The target was thioredoxin from a Candidatus Woesearchaeota archaeon.

Target sequence: MKVYDNKTFAKAIEKGPVLVDFYADWCGPCRMLGPVLDELSQDDDFEGKLEFGKVSTEDYPELAEANNVQGIPCLIIFKNGAEETRIVGFAPKAVMKVKIKSALESIK

Starting minibinder sequence: SFAWWYRDDEELLEYLKEFYDSMRNQFDRLRREGRNLRYSFRFRFDFFRSLVREYDVGENAELQEIVQEIQDLMAEIRAEEAAQ

Predicted structure:
């Protein structure tokens, strides 16, 4: 997964679709979700169809605030510079795959 | 929910000790650097409050103790923040 800063985040969401994981290193559920998202980013259902990246709320609290992130982990799918949907909280890989797939399909 | 990533008290205790250490280290560093505290702890405070609300520590004395230590640290940080 790509790690965004202010500039690379802005570029990534301009076109999309891109899923952004808002996380922190101290966050237990975030640590569990990271590997799940890495695996899903390479899944045939998403590879080449949905970019996966992450933003540290510790390093970039202003990005989390600007996007109204109130709890972590928080996954937001962006397209054309705008939020399309969000998924809040941890879920096991199978559940998360269904949620992301449904979210991606609803955008088209 | 927090139930997905903790299966027993021992795992939660280990995590909460790491959580405490992480917060203490950040607090000490920001104080040493003379930096504004307001943004730095919001997610930690909200996360911890949600964890305590959802997870019943019951009669586990070690969990009760680390939870209290974290609450005391949070109070210390809030006091420092208010003084800024």
């Amino acid at each position: 997964m790509k790690v965004y800063d202010n500039k690379t985040f802005a570029k990534a969401i301009e076109k999309g679709p891109v899923l952004v994981d808002f996380y922190a290193d101290w966050c237990g559920p975030c640590r569990m979700l990271g590997p799940v998202l890495d695996e899903l980013s390479q899944d045939d259902d998403f590879e080449g169809k949905l970019e996966f990246g992450k933003v540290s709320t510790e390093d970039y609290p202003e990005l989390a605030e600007a996007n109204n992130v109130q709890g972590i982990p928080c996954l937001i799918i962006f397209k054309n510079g705008a939020e399309e949907t969000r998924i809040v909280g941890f879920a096991p890989k199978a559940v998360m795959k269904v949620k992301i797939k449904s979210a991606l399909e609803s955008i088209k | 929910s927090f139930a997905w990533w903790y299966r027993d008290d021992e795992e939660l205790l280990e995590y909460l000790k790491e959580f405490y250490d992480s917060m203490r280290n950040q607090f000490d560093r920001l104080r040493r650097e003379g930096r504004n505290l307001r943004y730095s702890f919001r997610f930690r405070f909200d996360f911890f409050r949600s964890l305590v609300r959802e997870y019943d520590v019951g009669e586990n004395a070690e969990l009760q103790e680390i939870v209290q230590e974290i609450q005391d640290l949070m109070a210390e940080i809030r006091a420092e923040e208010a003084a800024q």

All structures and binding effects described here were predicted computationally rather than measured.

## Round 1: W4G and R44P

Binder loop residue W4 lay against target F90 and P92, while R44, in helix 2, contacted target W26 and formed a salt bridge with target E58. The double mutant ranked worse than the starting design, which remained the parent sequence. No reliable binding pose emerged, so the loss could not be assigned to either mutation.

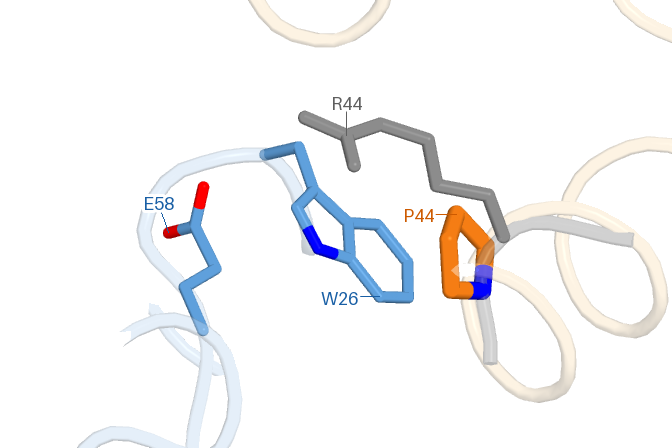
R44P beside target W26 and E58, with the old side chain in gray, the new one in orange and target residues in blue. Each close-up shows one of several predicted models, with close polar atoms joined by dashes; a bond that most other predictions lack is treated as absent in the text.

## Round 2: F43Q and F47Y

In binder helix 2, F43 touched target W26, T57, A64 and V69 through I72, and F47 covered target W26 and P29. This variant ranked far worse and could not be placed with confidence. Both mutations added polar groups at largely nonpolar contacts, where shedding water may have been costly.

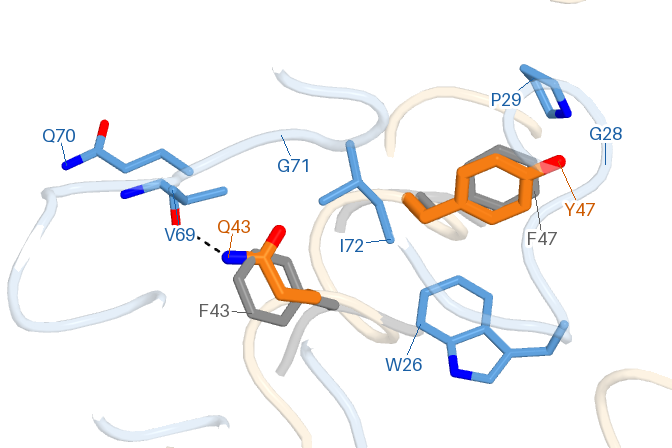
F43Q and F47Y with target W26, G28, P29 and V69 through I72.

## Round 3: S1I and F19V

The binder's N-terminal S1 had no consistent partner, whereas F19, in helix 1, rested on target W26. The pair ranked worse. I1 grazed target G89 and binder Y15 gained a hydrogen bond to the backbone of target G28, but V19 lost contact. Valine was probably too short to replace the phenyl ring.

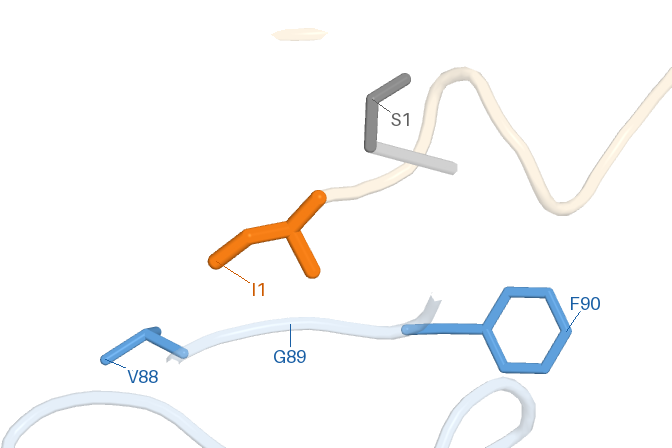
S1I near target V88, G89 and F90.

## Round 4: S40T and R44I

Binder S40 only brushed target E58, while R44, one helical turn away, paired with that glutamate and contacted target W26. Mutating both gave a design that ranked far worse and had no dependable pose. Two β-branched side chains so close together may have strained helix 2 or fitted the surface poorly.

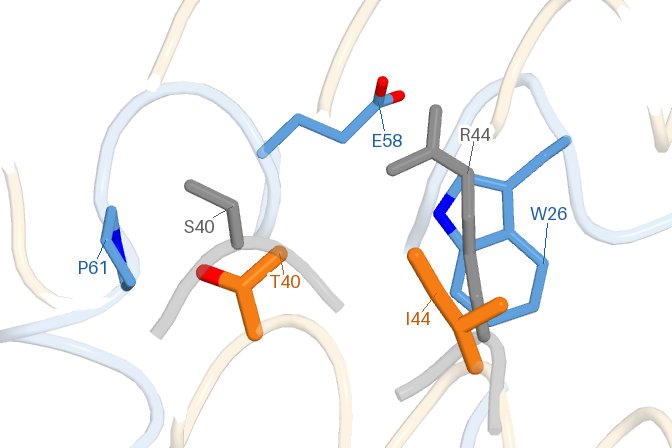
R44I and S40T with target W26, E58 and P61.

## Round 5: W5F and F43L

Binder loop residue W5 covered target G28, P29 and M32, and F43 occupied the broad patch spanning target W26, T57, A64 and V69 through I72. The variant ranked better and became the parent sequence. F5 retained target P29 and M32, and L43 retained target W26, T57 and Q70. The narrower contacts did not explain the gain, although smaller hydrophobic side chains may have settled more easily at one or both sites.

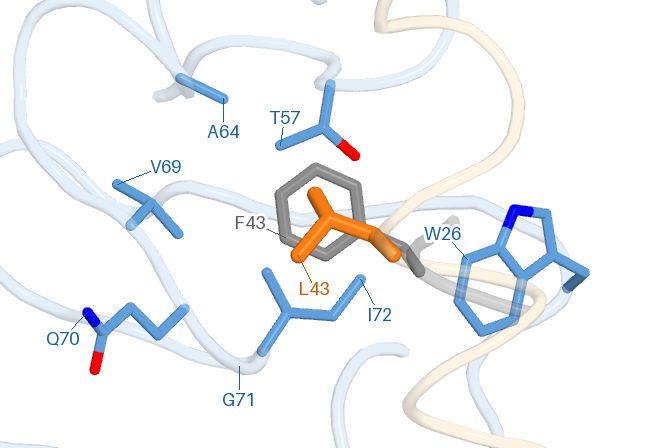
F43L among target W26, T57, A64 and V69 through I72.

## Round 6: L43W and R44Y

The binder's newly adopted L43 touched target W26, T57 and Q70, and its neighbor R44 engaged target W26 and E58. With aromatic residues at both positions, the design ranked far worse. Its placement was uncertain, but two adjacent large rings could plausibly have crowded target W26.

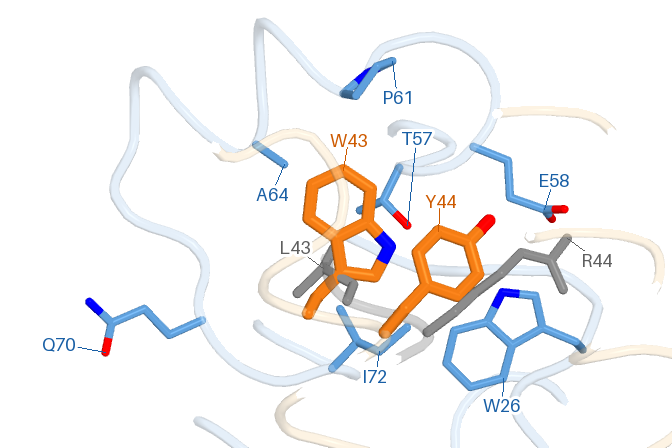
L43W and R44Y near target W26, T57, E58 and Q70.

## Round 7: W4V, Q26D and R42L

Binder W4 contacted target F90, and Q26, in helix 1, lightly touched target E58. In helix 2, R42 lay along target E65, forming a salt bridge with it and a hydrogen bond to the backbone of target V69. The triple mutant ranked worse. V4 and L42 made no lasting contacts, D26 sat near target E58, and binder Y39 lost target E65. Charge repulsion and removal of the arginine's polar interactions were both plausible causes.

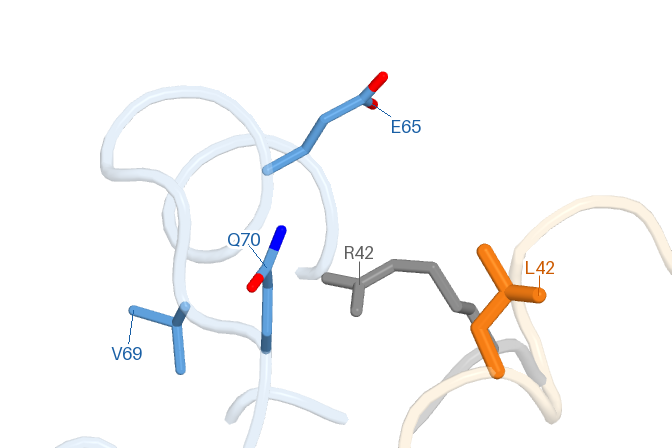
R42L beside target E65, V69 and Q70.

## Round 8: Y6F and Y39E

Binder loop residue Y6 skimmed target G28, and Y39, in helix 2, leaned on target E65. These mutations ranked worse than the parent sequence. F6 had no stable contact, and binder L43 lost target W26. E39 reached target P61, E62 and E65, but placed its negative charge close to E62, which probably suited this acidic patch poorly.

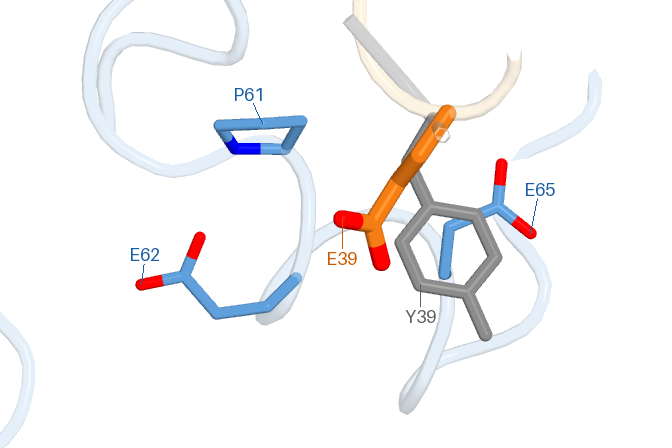
Y39E with target P61, E62 and E65.

## Round 9: F19R, S22V and L43F

All three binder positions bordered target W26: F19 lay against it, S22 touched it marginally, and L43 also reached target T57 and Q70. The combination ranked far worse, with no trustworthy pose. Because phenylalanine at 43 had supported an interface in the starting design, placing a charge at the nonpolar position 19 was a likelier problem, though this was not tested alone.

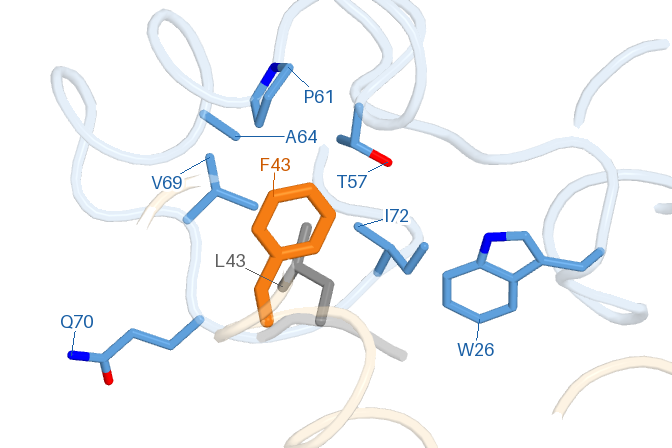
L43F near target W26, T57, Q70 and I72.

## Round 10: Y39Q, R44K and F47E

Along binder helix 2, Y39 contacted target E65, R44 engaged target W26 and E58, and F47 covered target W26 and P29. Replacing all three produced a design that ranked far worse and lacked a well-defined binding mode. F47E was the most drastic chemical change and may have forced a carboxylate against nonpolar rings.

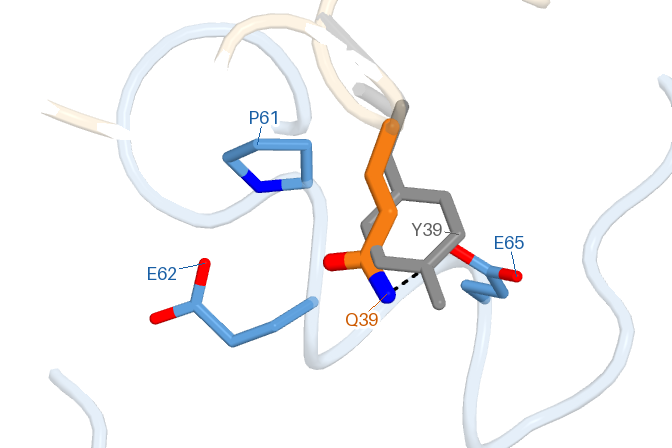
Y39Q beside target P61, E62 and E65.

## Round 11: E18Y and R44P

Binder E18, in helix 1, formed a salt bridge with target R31, while R44 formed another with target E58 and touched target W26. The mutant ranked better and was carried forward as the parent sequence. Y18 lay against target W26 and hydrogen-bonded to target R31 and the D25 backbone. P44 kept the W26 contact, binder M23 joined it, and binder L43 reached target G71.

Fuller enclosure of the target tryptophan apparently outweighed the lost salt bridges. R44P had also appeared in round 1, so its outcome depended on the surrounding sequence, and proline was tolerable here despite its usual cost in helices.

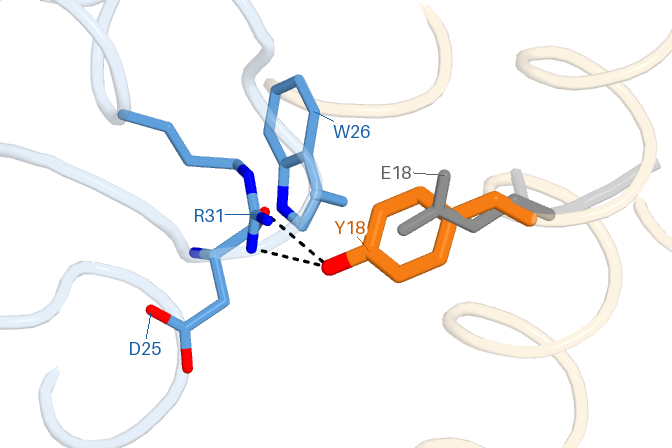
E18Y with target D25, W26 and R31.

## Round 12: Y6W and F47Y

Binder Y6 made glancing contact with target G28, and F47 sat on target W26 and P29. Enlarging both side chains gave a variant that ranked worse. W6 found no regular partner, and Y47 kept target W26 but lost P29. The added hydroxyl may have shifted the ring in this sequence, although the loop mutation could also have contributed.

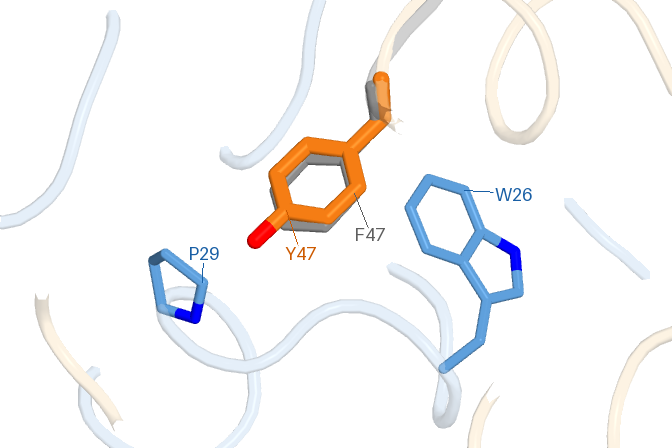
F47Y next to target W26 and P29.

## Round 13: F5L, Y18D and R35W

Binder F5 contacted target P29, M32 and F90, Y18 engaged target D25, W26 and R31, and loop residue R35 grazed target D59. This set ranked far worse, and the complex could not be modelled reliably. The loss of aromatic rings from two separate contact sites offered a reasonable explanation.

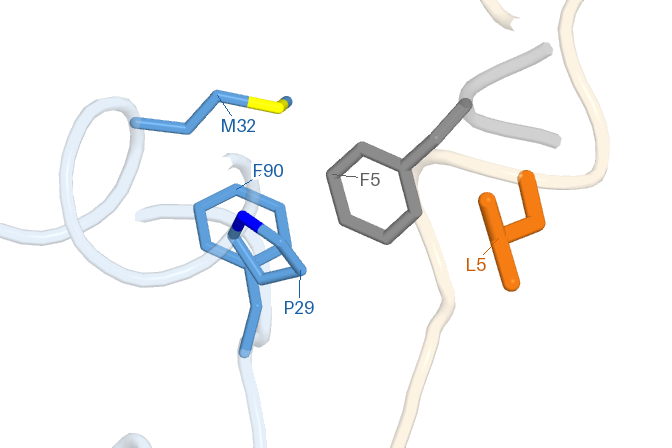
F5L among target P29, M32 and F90.

## Round 14: Y39L and F47Y

In the parent sequence, Y39 rested on target P61 and E65, and F47 on target W26 and P29. The double mutant ranked worse. Both new residues kept those partners, and L39 added target E62, while binder L43 lost target G71. A small shift of helix 2 was possible, but the contacts gave no clear explanation.

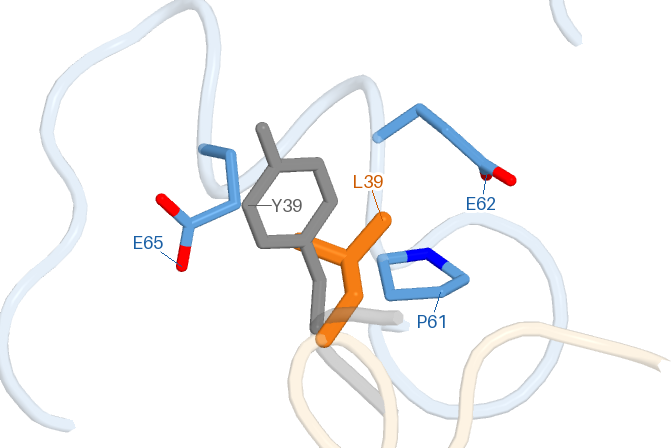
Y39L with target P61, E62 and E65.

## Round 15: F5D, R35M and R38F

Binder F5 covered target P29, M32 and F90, whereas R35 scarcely reached target D59 and R38, in helix 2, had no consistent contact. Together the mutations ranked far worse. None of the new residues engaged the target steadily, binder Y18 lost its hydrogen bond to target R31, and binder L43 lost target G71. Aspartate's mismatch with the hydrophobic patch was the likeliest cause.

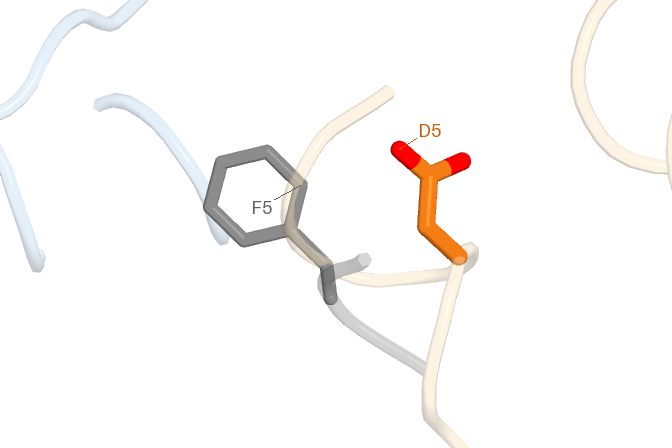
F5D, with the old binder laid onto the new pose and no target residue close enough to be drawn.

## Round 16: Y39H and P44W

Binder Y39 touched target P61 and E65, and P44 abutted target W26. The resulting design ranked far worse. H39 kept only target E65, and although W44 still contacted target W26, binder M23 no longer did. The bulky indole may have disturbed the packing around that residue, while histidine covered less of the neighboring target helix.

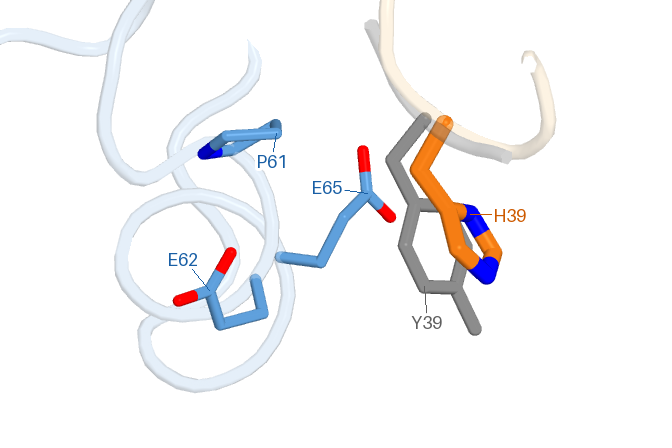
Y39H near target P61, E62 and E65.

## Round 17: W4G, Y15D and Y39L

Binder W4 lay on target F90, Y15 in helix 1 hydrogen-bonded to the backbone of target W26, and Y39 contacted target P61 and E65. This combination ranked better and became the parent sequence. D15 formed a salt bridge with target R31, L39 preserved the tyrosine's contacts, and G4 had no steady partner. Elsewhere, binder F2 gained target P29 and binder F47 gained target C27, while binder Y18 lost its hydrogen bonds and L43 lost target G71.

The new charge pair may have helped, as may a more flexible loop that let F2 approach. W4G and Y39L had each appeared in variants that ranked worse, which pointed toward Y15D without isolating it.

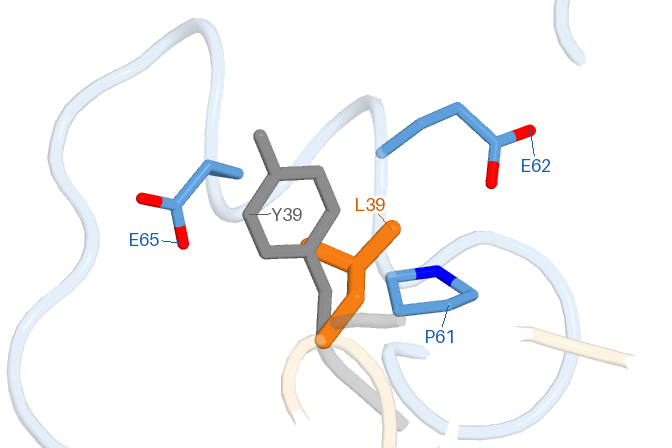
Y39L beside target P61, E62 and E65.

## Round 18: F47Y and E59A

Binder F47 now contacted target W26, C27 and P29, while binder loop residue E59 had no regular target partner. The variant ranked about the same, and the parent sequence was retained. Y47 kept the packing and added a hydrogen bond to the backbone of target G28, and A59 remained unengaged. The new bond may only have repaid the cost of burying a hydroxyl.

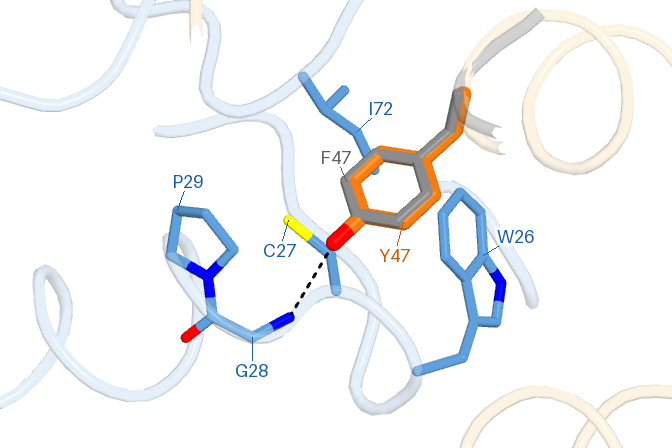
F47Y with target W26, C27, G28, P29 and I72.

## Round 19: V52E and G58S

Neither V52, in binder helix 2, nor G58, in the following loop, touched the target consistently. The mutant ranked far worse and was not kept. The new residues also made no stable contacts, but the pose shifted and binder M23 lost target W26. The effect was probably indirect, through altered helix packing or loop geometry within the binder.

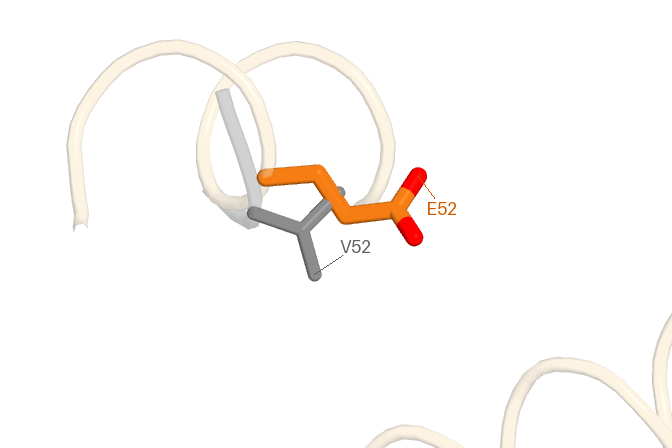
V52E, with no target residue close enough to be drawn.

## Final design

The best design came from round 17. It carried W4G, W5F, Y15D, E18Y, Y39L, F43L and R44P, ranked far better than the starting design, and had a confidently predicted interface.

Final sequence: SFAGFYRDDEELLEDLKYFYDSMRNQFDRLRREGRNLRLSFRLPFDFFRSLVREYDVGENAELQEIVQEIQDLMAEIRAEEAAQ

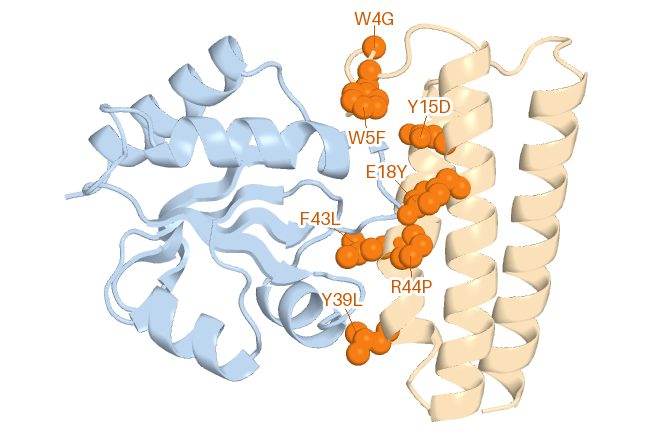
The final complex, with the target in pale blue, the binder in pale orange and side chains that differ from the start as orange spheres.

## What the predictions favored

The predictions favored enclosing target W26 with aromatic and nonpolar side chains from both binder helices: Y18, F19, M23, L43, P44 and F47. The best design placed aromatic rings at 18, 19 and 47 and more compact residues at 43 and 44. Tyrosine at 47 never appeared in an improved variant. A second hydrophobic patch, target P29, M32 and F90, suited phenylalanine at binder position 5, with F2 also reaching P29.

At the edges, the favored design had complementary charges, with binder D15 facing target R31 and binder R42 engaging target E65 and the V69 backbone. An uncharged leucine or tyrosine at binder position 39 covered target P61 and E65. The original salt bridges from binder positions 18 and 44 were dispensable when packing increased.

Features to avoid, all inferred from combined mutations, were charges at binder positions 5, 19 and 47, a small residue at 19, a polar one at 43, and very bulky rings at 43 or 44. Acidic residues at binder positions 26 and 39, which faced target glutamates, were also disfavored. Finally, the predictions favored preserving binder V52 and G58, at least one of which appeared to support the interface without being part of it.